The target was a CRM domain-containing protein from Verrucomicrobiota, possibly a single domain of it: MEPLTPSQKRALKSRAQRMEATLKLGRQGASEAFCCQLKEALSQHQLVKVRFVEFKDERKSMARHLADSVGCHLVTVVGHVAVFFQPAPLSDAQASGEESSELMA

The starting binder was a nanobody: EVQLVESGGGLVQPGGSLRLSCAASGGPPDELSMGWFRQAPGKEREFVAAIMVITGKAAYADSVKGRFTISADNSKNTAYLQMNSLKPEDTAVYYCAKGAGNIFTDWGQGTLVTVSS

The two are predicted to dock like this:
Amino acid sequence: MEPLTPSQKRALKSRAQRMEATLKLGRQGASEAFCCQLKEALSQHQLVKVRFVEFKDERKSMARHLADSVGCHLVTVVGHVAVFFQPAPLSDAQASGEESSELMA
Amino acid sequence: EVQLVESGGGLVQPGGSLRLSCAASGGPPDELSMGWFRQAPGKEREFVAAIMVITGKAAYADSVKGRFTISADNSKNTAYLQMNSLKPEDTAVYYCAKGAGNIFTDWGQGTLVTVSS
Repeated sequence: MEPLTPSQKRALKSRAQRMEATLKLGRQGASEAFCCQLKEALSQHQLVKVRFVEFKDERKSMARHLADSVGCHLVTVVGHVAVFFQPAPLSDAQASGEESSELMA
Repeated sequence: EVQLVESGGGLVQPGGSLRLSCAASGGPPDELSMGWFRQAPGKEREFVAAIMVITGKAAYADSVKGRFTISADNSKNTAYLQMNSLKPEDTAVYYCAKGAGNIFTDWGQGTLVTVSS
């Protein structure tokens, strides 16, 4: 997985500022179940914000561990949140809400 | 609310080139894919090209590979489709789309591209 460039990180941080947290990391920490949750969220949204309920002094190291376990990018850790990114393949792009065919007629 | 505004369509001779632009405003911050679909009269809408706007990674329909190039400028929330070596078969209304991953849910009004002698 190629590292993000500074420009890419800056763009992702800017988008993440407008997001609500998608997941909460509770007392269980980076359990296998939470890693699966994060993987699933990333497959659907590519950019996911996680809020830490615990782990005041360990957020950076925990976020790094999550990213490594899931196999995704860690974009930033600020305050109580960490932002993760994983690009999805664009093969077989699909139109949804194809009701837009009525709008296109 | 997402608004997509296409521009750059028009009439061009076979072998010519056109560049389409699609400026997006609003929408969910985690919608990181932009692309184009097209619909010729009497045909189903078909995929043309898509790009992941942060990484620049792109995908193309087989019918346009080597002739069309999609690009993006994330700072302007804009995607571009450079169409070279145009053929009469490329005549269609081209729709800009935006979505998450490979699923496109937000659409522009379309811009007509006519390739004709």

The site combined the target's helical residues Gln8, Leu12, Arg15 and His45, the nearby Gln46 and strand residue Phe85, and a stretch running onward from Pro87. The binder met it with all three CDR loops and part of its framework. Residues are numbered sequentially along each chain, not by an antibody scheme. Nothing was assayed, and all structures and effects on binding were computed.

Once Ala58Thr was introduced, the binder was predicted to be neither tighter nor weaker than the starting design. In CDR2, alanine only grazed the target's Leu90, and threonine did the same. The added hydroxyl and methyl apparently found little to do, and the swap was not kept.

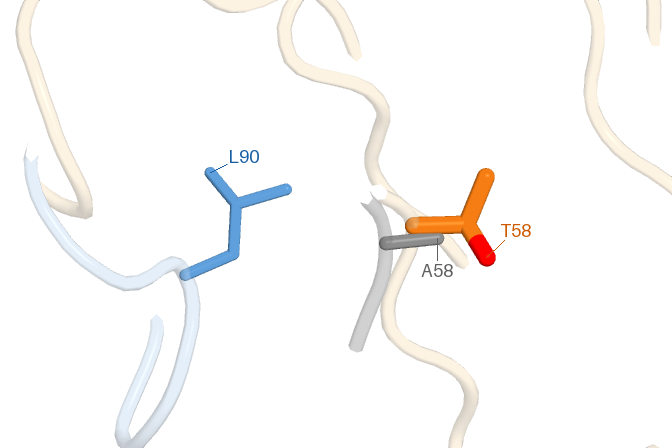
Ala58Thr beside the target's Leu90, with the old side chain gray, the new one orange and target residues blue. Each close-up shows one of several predicted models, with close polar atoms joined by dashes; only those that persist from model to model count as bonds in the text.

One would have expected the Gly101Tyr variant to bind far more weakly than the best design so far, still the starting sequence. This CDR3 glycine lay lightly against the target's Gln46, Ala88 and Leu90, whereas the tyrosine variant could not be placed reliably. The gap was probably too narrow for an aromatic ring.

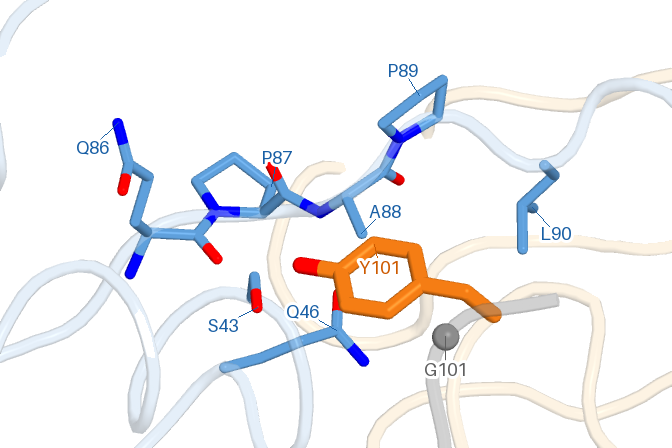
Gly101Tyr laid onto the earlier pose, near the target's Gln46, Ala88 and Leu90.

The Asn102Arg variant was likely to bind about as well as the best design so far, and was not adopted. The CDR3 asparagine had hydrogen-bonded to the target backbone at Asp92 and, through its own backbone, at Gln94. Arginine merely brushed Pro89, Leu90 and Gln94, while the binder's Asp30 gained contact with the target's Met19. The lost bonds were thus either worth little or compensated.

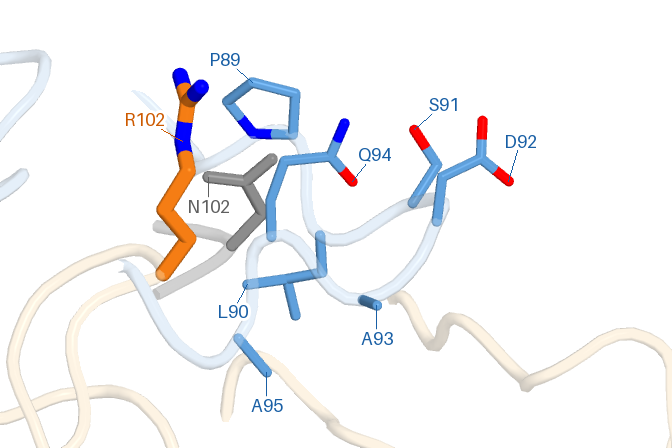
Asn102Arg beside the target stretch from Pro89 to Ala95.

Against the best design so far, Val53Thr lost heavily on predicted binding. The CDR2 valine had only skimmed the target's Arg15, yet exchanging a methyl for a hydroxyl left the binder without a credible placement. So faint a contact did not explain the result; a hydrophobic residue here may have supported the loop itself.

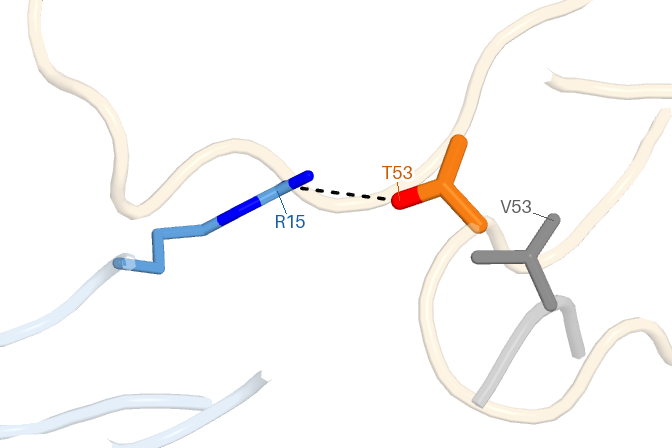
Val53Thr near the target's Arg15.

Predicted affinity after Leu32Tyr stood far below that of the best design so far. The CDR1 leucine had nestled among the target's Arg15, Gln46 and Phe85, and no dependable complex emerged with tyrosine. A longer, rigid ring with a polar tip presumably did not fit that space.

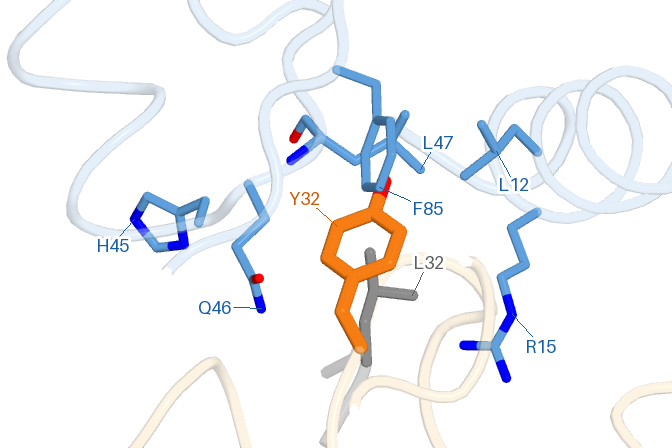
Leu32Tyr laid onto the earlier pose, among the target's Arg15, Gln46 and Phe85.

Once Pro29Trp + Phe104His + Thr105Gly was introduced, the binder was predicted to become much weaker. In CDR1, Pro29 had rested against the target's Arg15, Arg18 and Met19. In CDR3, Phe104 had contacted Ala93 and formed backbone hydrogen bonds with Gln94 and Ser96, which Thr105 also brushed. The variant's position was uncertain. Removing proline and adding glycine could have loosened both loops, but no single swap could be blamed.

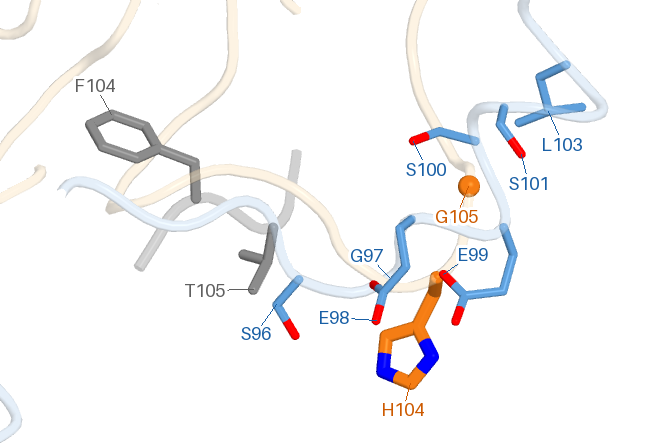
Phe104His and Thr105Gly laid onto the earlier pose, beside the target stretch from Ser96 to Leu103.

One would have expected Leu32Asp to bind far more weakly than the best design so far. No trustworthy arrangement replaced leucine's contacts with the target's Arg15, Gln46 and Phe85, although aspartate might in principle have paired with the arginine. Taken with the tyrosine result, this suggested a site suited to a medium-sized nonpolar side chain.

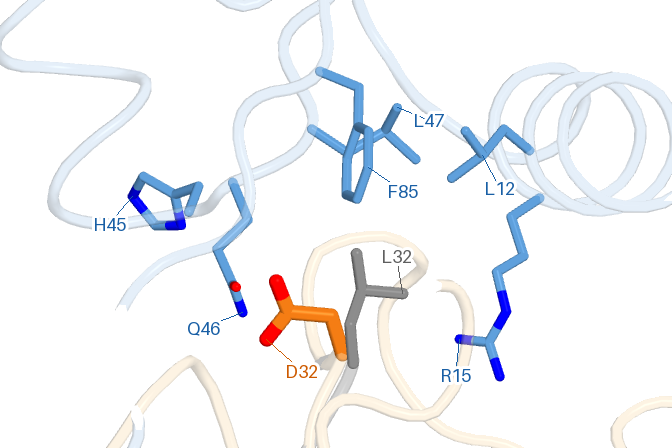
Leu32Asp laid onto the earlier pose, among the target's Arg15, Gln46 and Phe85.

The Ala100Tyr variant was likely to bind much less avidly than the best design so far. The CDR3 alanine sat at the edge of the target's Gln44 and Gln46, and tyrosine left the docking unresolved. A light contact evidently did not guarantee spare room.

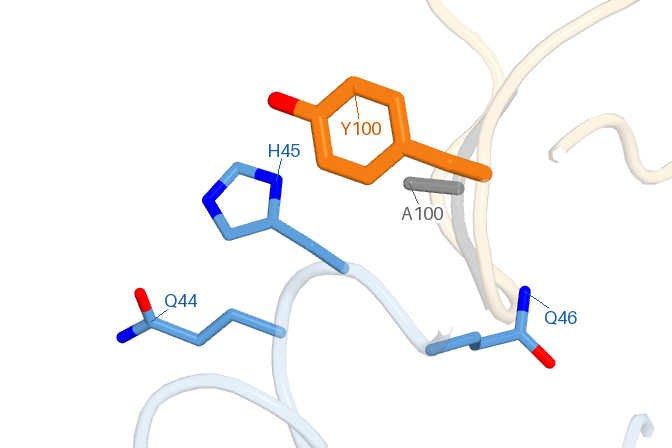
Ala100Tyr laid onto the earlier pose, beside the target's Gln44, His45 and Gln46.

Against the best design so far, Asp30Phe lost by a wide margin on computed binding. The CDR1 aspartate had leaned on the target's His45 and hydrogen-bonded to it. Phenylalanine could not supply that bond and added bulk, either of which might explain why no convincing complex formed.

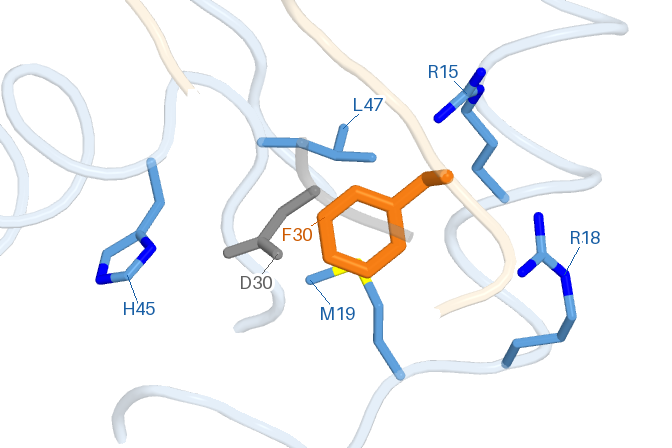
Asp30Phe laid onto the earlier pose, near the target's Met19, His45 and Leu47.

Predicted affinity after Met52Asp stood above that of the best design so far, and the swap was carried forward. The CDR2 methionine had lain against the target's Phe85. Aspartate instead hydrogen-bonded to Gln46 and to the backbone of Ala88, against which it also rested. The binder's Ile54 took up contact with Phe85 and gained a backbone hydrogen bond to Gln8, while its Asp30 reached Leu47. The binder's Phe47 lost contact with Ala93, and its Asn102 lost the bond to Asp92. The short carboxylate probably helped by satisfying polar groups that methionine could not, while a neighbour covered the aromatic ring.

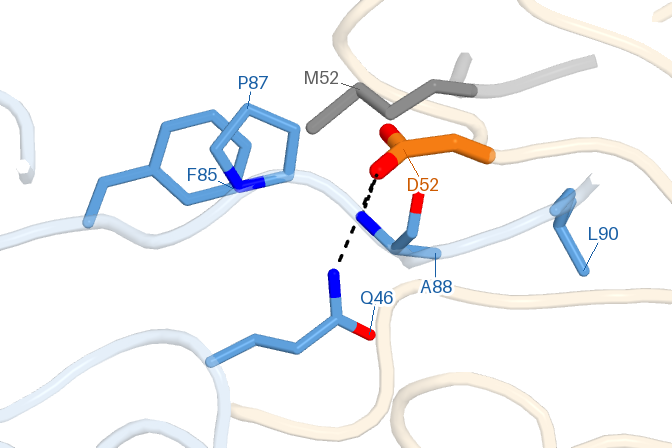
Met52Asp among the target's Gln46, Phe85 and Ala88.

Once Val53Phe + Thr55Leu + Ile103His was introduced into this design, the binder was predicted to become weaker. Phe53 grazed the target's Arg15 as valine had, Leu55 retained threonine's contacts with Phe85 and Pro87, and position 103 in CDR3 had no persistent contact either way. However, the binder's Asp52 lost its hold on Ala88, including the hydrogen bond. Larger CDR2 neighbours may have displaced it, although the swaps were not separated.

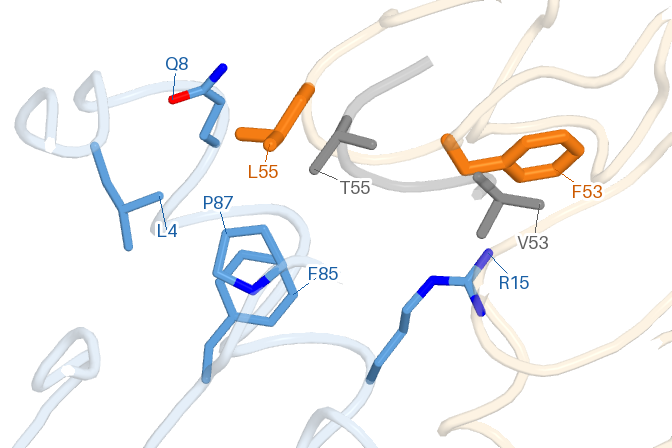
Val53Phe and Thr55Leu near the target's Arg15, Phe85 and Pro87.

One would have expected Ala58Thr, now made alongside Asp52, to bind more weakly than the best design so far. Alanine had been skimming the target's Asp92; threonine skimmed Leu90 instead, and the binder shifted. Its Phe47 and Asn102 gained contacts with Ala93 and Asp92 respectively, but its Asp30 left Leu47. The cost of this previously neutral swap perhaps lay in that repositioning.

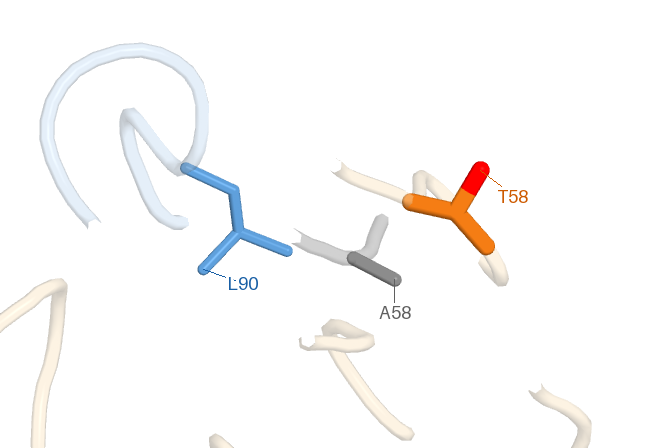
Ala58Thr near the target's Leu90.

The Asp30Ser + Leu32Tyr + Gly101Asp variant was likely to bind far less avidly than the best design so far. Asp30 had engaged the target's His45 and Leu47, Leu32 had sat among Arg15, Gln46 and Phe85, and the Gly101 backbone had hydrogen-bonded to Gln46. The variant could not be positioned with any certainty. Leu32Tyr had been damaging alone and might have sufficed, so little could be inferred about the others.

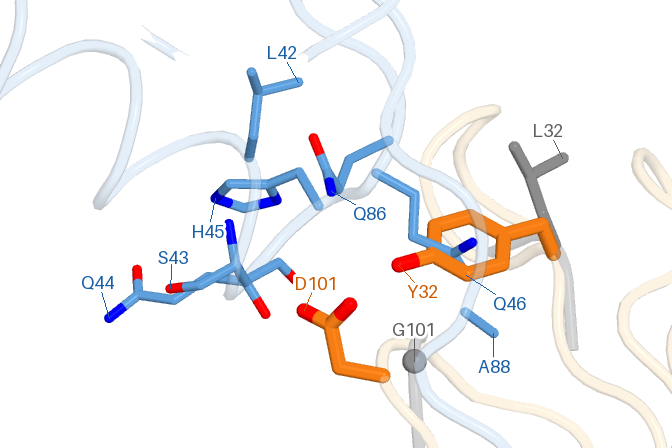
Leu32Tyr and Gly101Asp laid onto the earlier pose, near the target's His45, Gln46 and Ala88.

Against the best design so far, Ala100Glu lost heavily on predicted binding. Alanine now fitted against the target's His45, and glutamate yielded no reliable complex. Since uncharged tyrosine had fared similarly, size was a simpler explanation than charge.

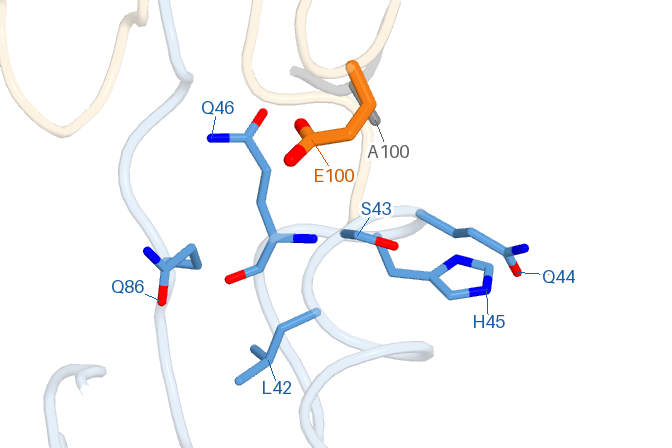
Ala100Glu laid onto the earlier pose, beside the target's Gln44, His45 and Gln46.

Computed affinity after Ser33Thr stood above that of the best design so far, and the swap was retained. Both residues hydrogen-bonded from CDR1 to the target's Gln46, so the contacts did not explain the gain. Threonine's branching methyl may have steadied the hydroxyl in a useful orientation.

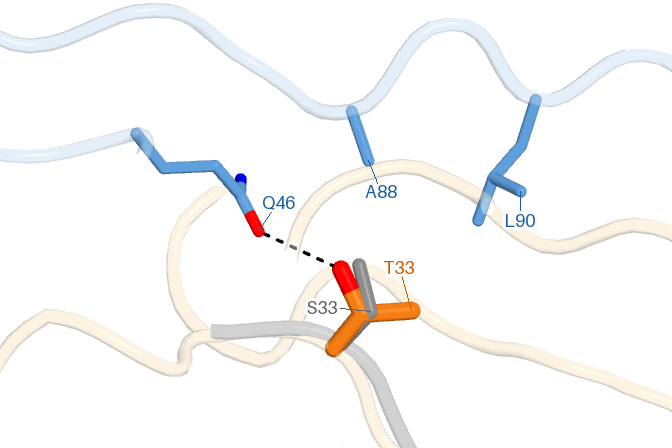
Ser33Thr near the target's Gln46, Ala88 and Leu90.

Once Ala100Glu was introduced into the Thr33 design, the binder was predicted to become much weaker. Alanine's contact with the target's His45 again gave way to an uncertain placement, suggesting that Thr33 had created no extra room.

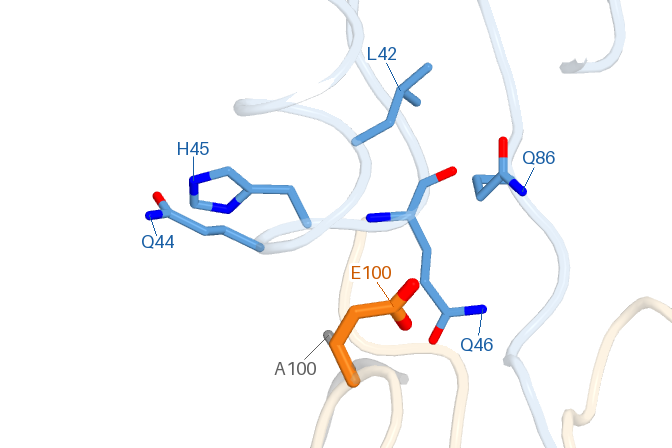
Ala100Glu laid onto the earlier pose, near the target's His45 and Gln46.

One would have expected Thr55Val + Ala58Thr + Gly101Ala to bind more tightly than the best design so far, and all three swaps were carried forward. Val55 kept the contacts with the target's Phe85 and Pro87, Thr58 brushed Leu90 rather than Asp92, and Ala101 preserved the backbone hydrogen bond to Gln46. The binder's Glu31 gained a backbone hydrogen bond to Arg15 and its Trp107 met Glu102, while its Asp30 no longer pressed against His45 or Leu47. Valine plausibly suited its nonpolar neighbours, and alanine may have stiffened CDR3, but neither was tested alone. Ala58Thr by itself had never helped.

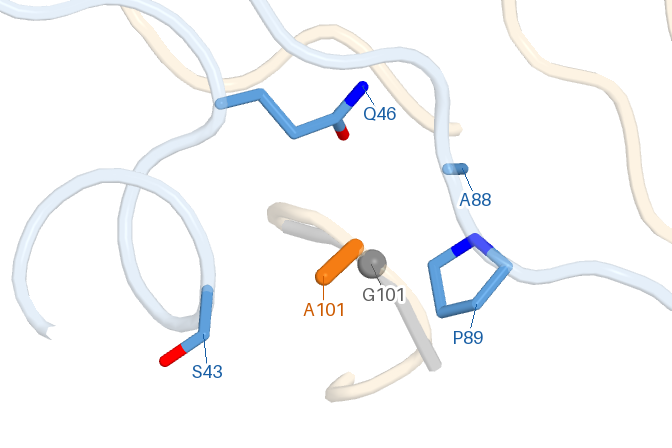
Gly101Ala near the target's Ser43, Gln46, Ala88 and Pro89.

The Ala100Glu variant of this design was likely to bind much less avidly than the best design so far. Alanine still lay against the target's His45, and glutamate again left no credible complex, consistent with a persistently cramped position.

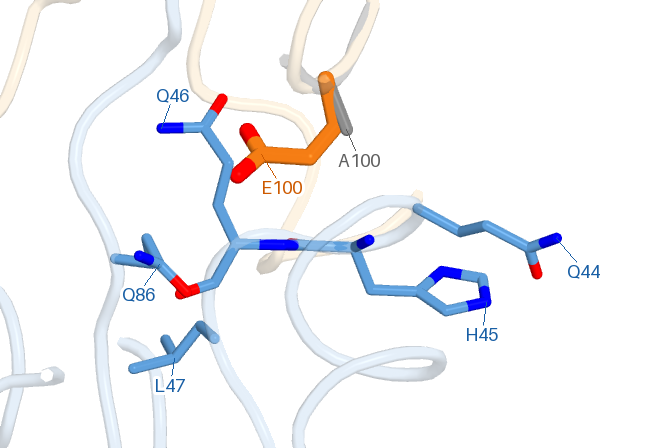
Ala100Glu laid onto the earlier pose, among the target's Gln44, His45, Gln46 and Leu47.

The best design overall carried Ser33Thr + Met52Asp + Thr55Val + Ala58Thr + Gly101Ala. It was predicted to bind far better than the start, although its interface was modelled with only moderate confidence. Its sequence was: EVQLVESGGGLVQPGGSLRLSCAASGGPPDELTMGWFRQAPGKEREFVAAIDVIVGKTAYADSVKGRFTISADNSKNTAYLQMNSLKPEDTAVYYCAKGAANIFTDWGQGTLVTVSS

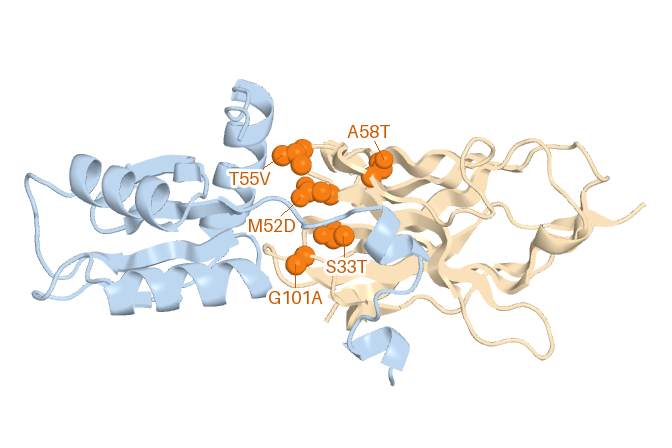
The whole final complex, with the target pale blue, the binder pale orange and the side chains that differ from the start as orange spheres.

Overall, the predictions favored compact polar groups around the target's Gln46, supplied by the binder's Thr33, Asp52 and the backbone of residue 101, with Asp52 also bonding to the Ala88 backbone and Asp30 to His45. They favored aliphatic side chains around the target's Phe85, namely Leu32, Ile54 and Val55, with Pro29 resting against Arg15, Arg18 and Met19; of these, only Leu32 was probed alone. The binder did best with valine at 53, alanine at 100 and a small residue at 101, whereas position 102 tolerated arginine. The predictions disfavored aromatic rings at 30, 32, 100 and 101, carboxylates at 32 and 100, and threonine at 53. The swaps that were kept all added little or no bulk.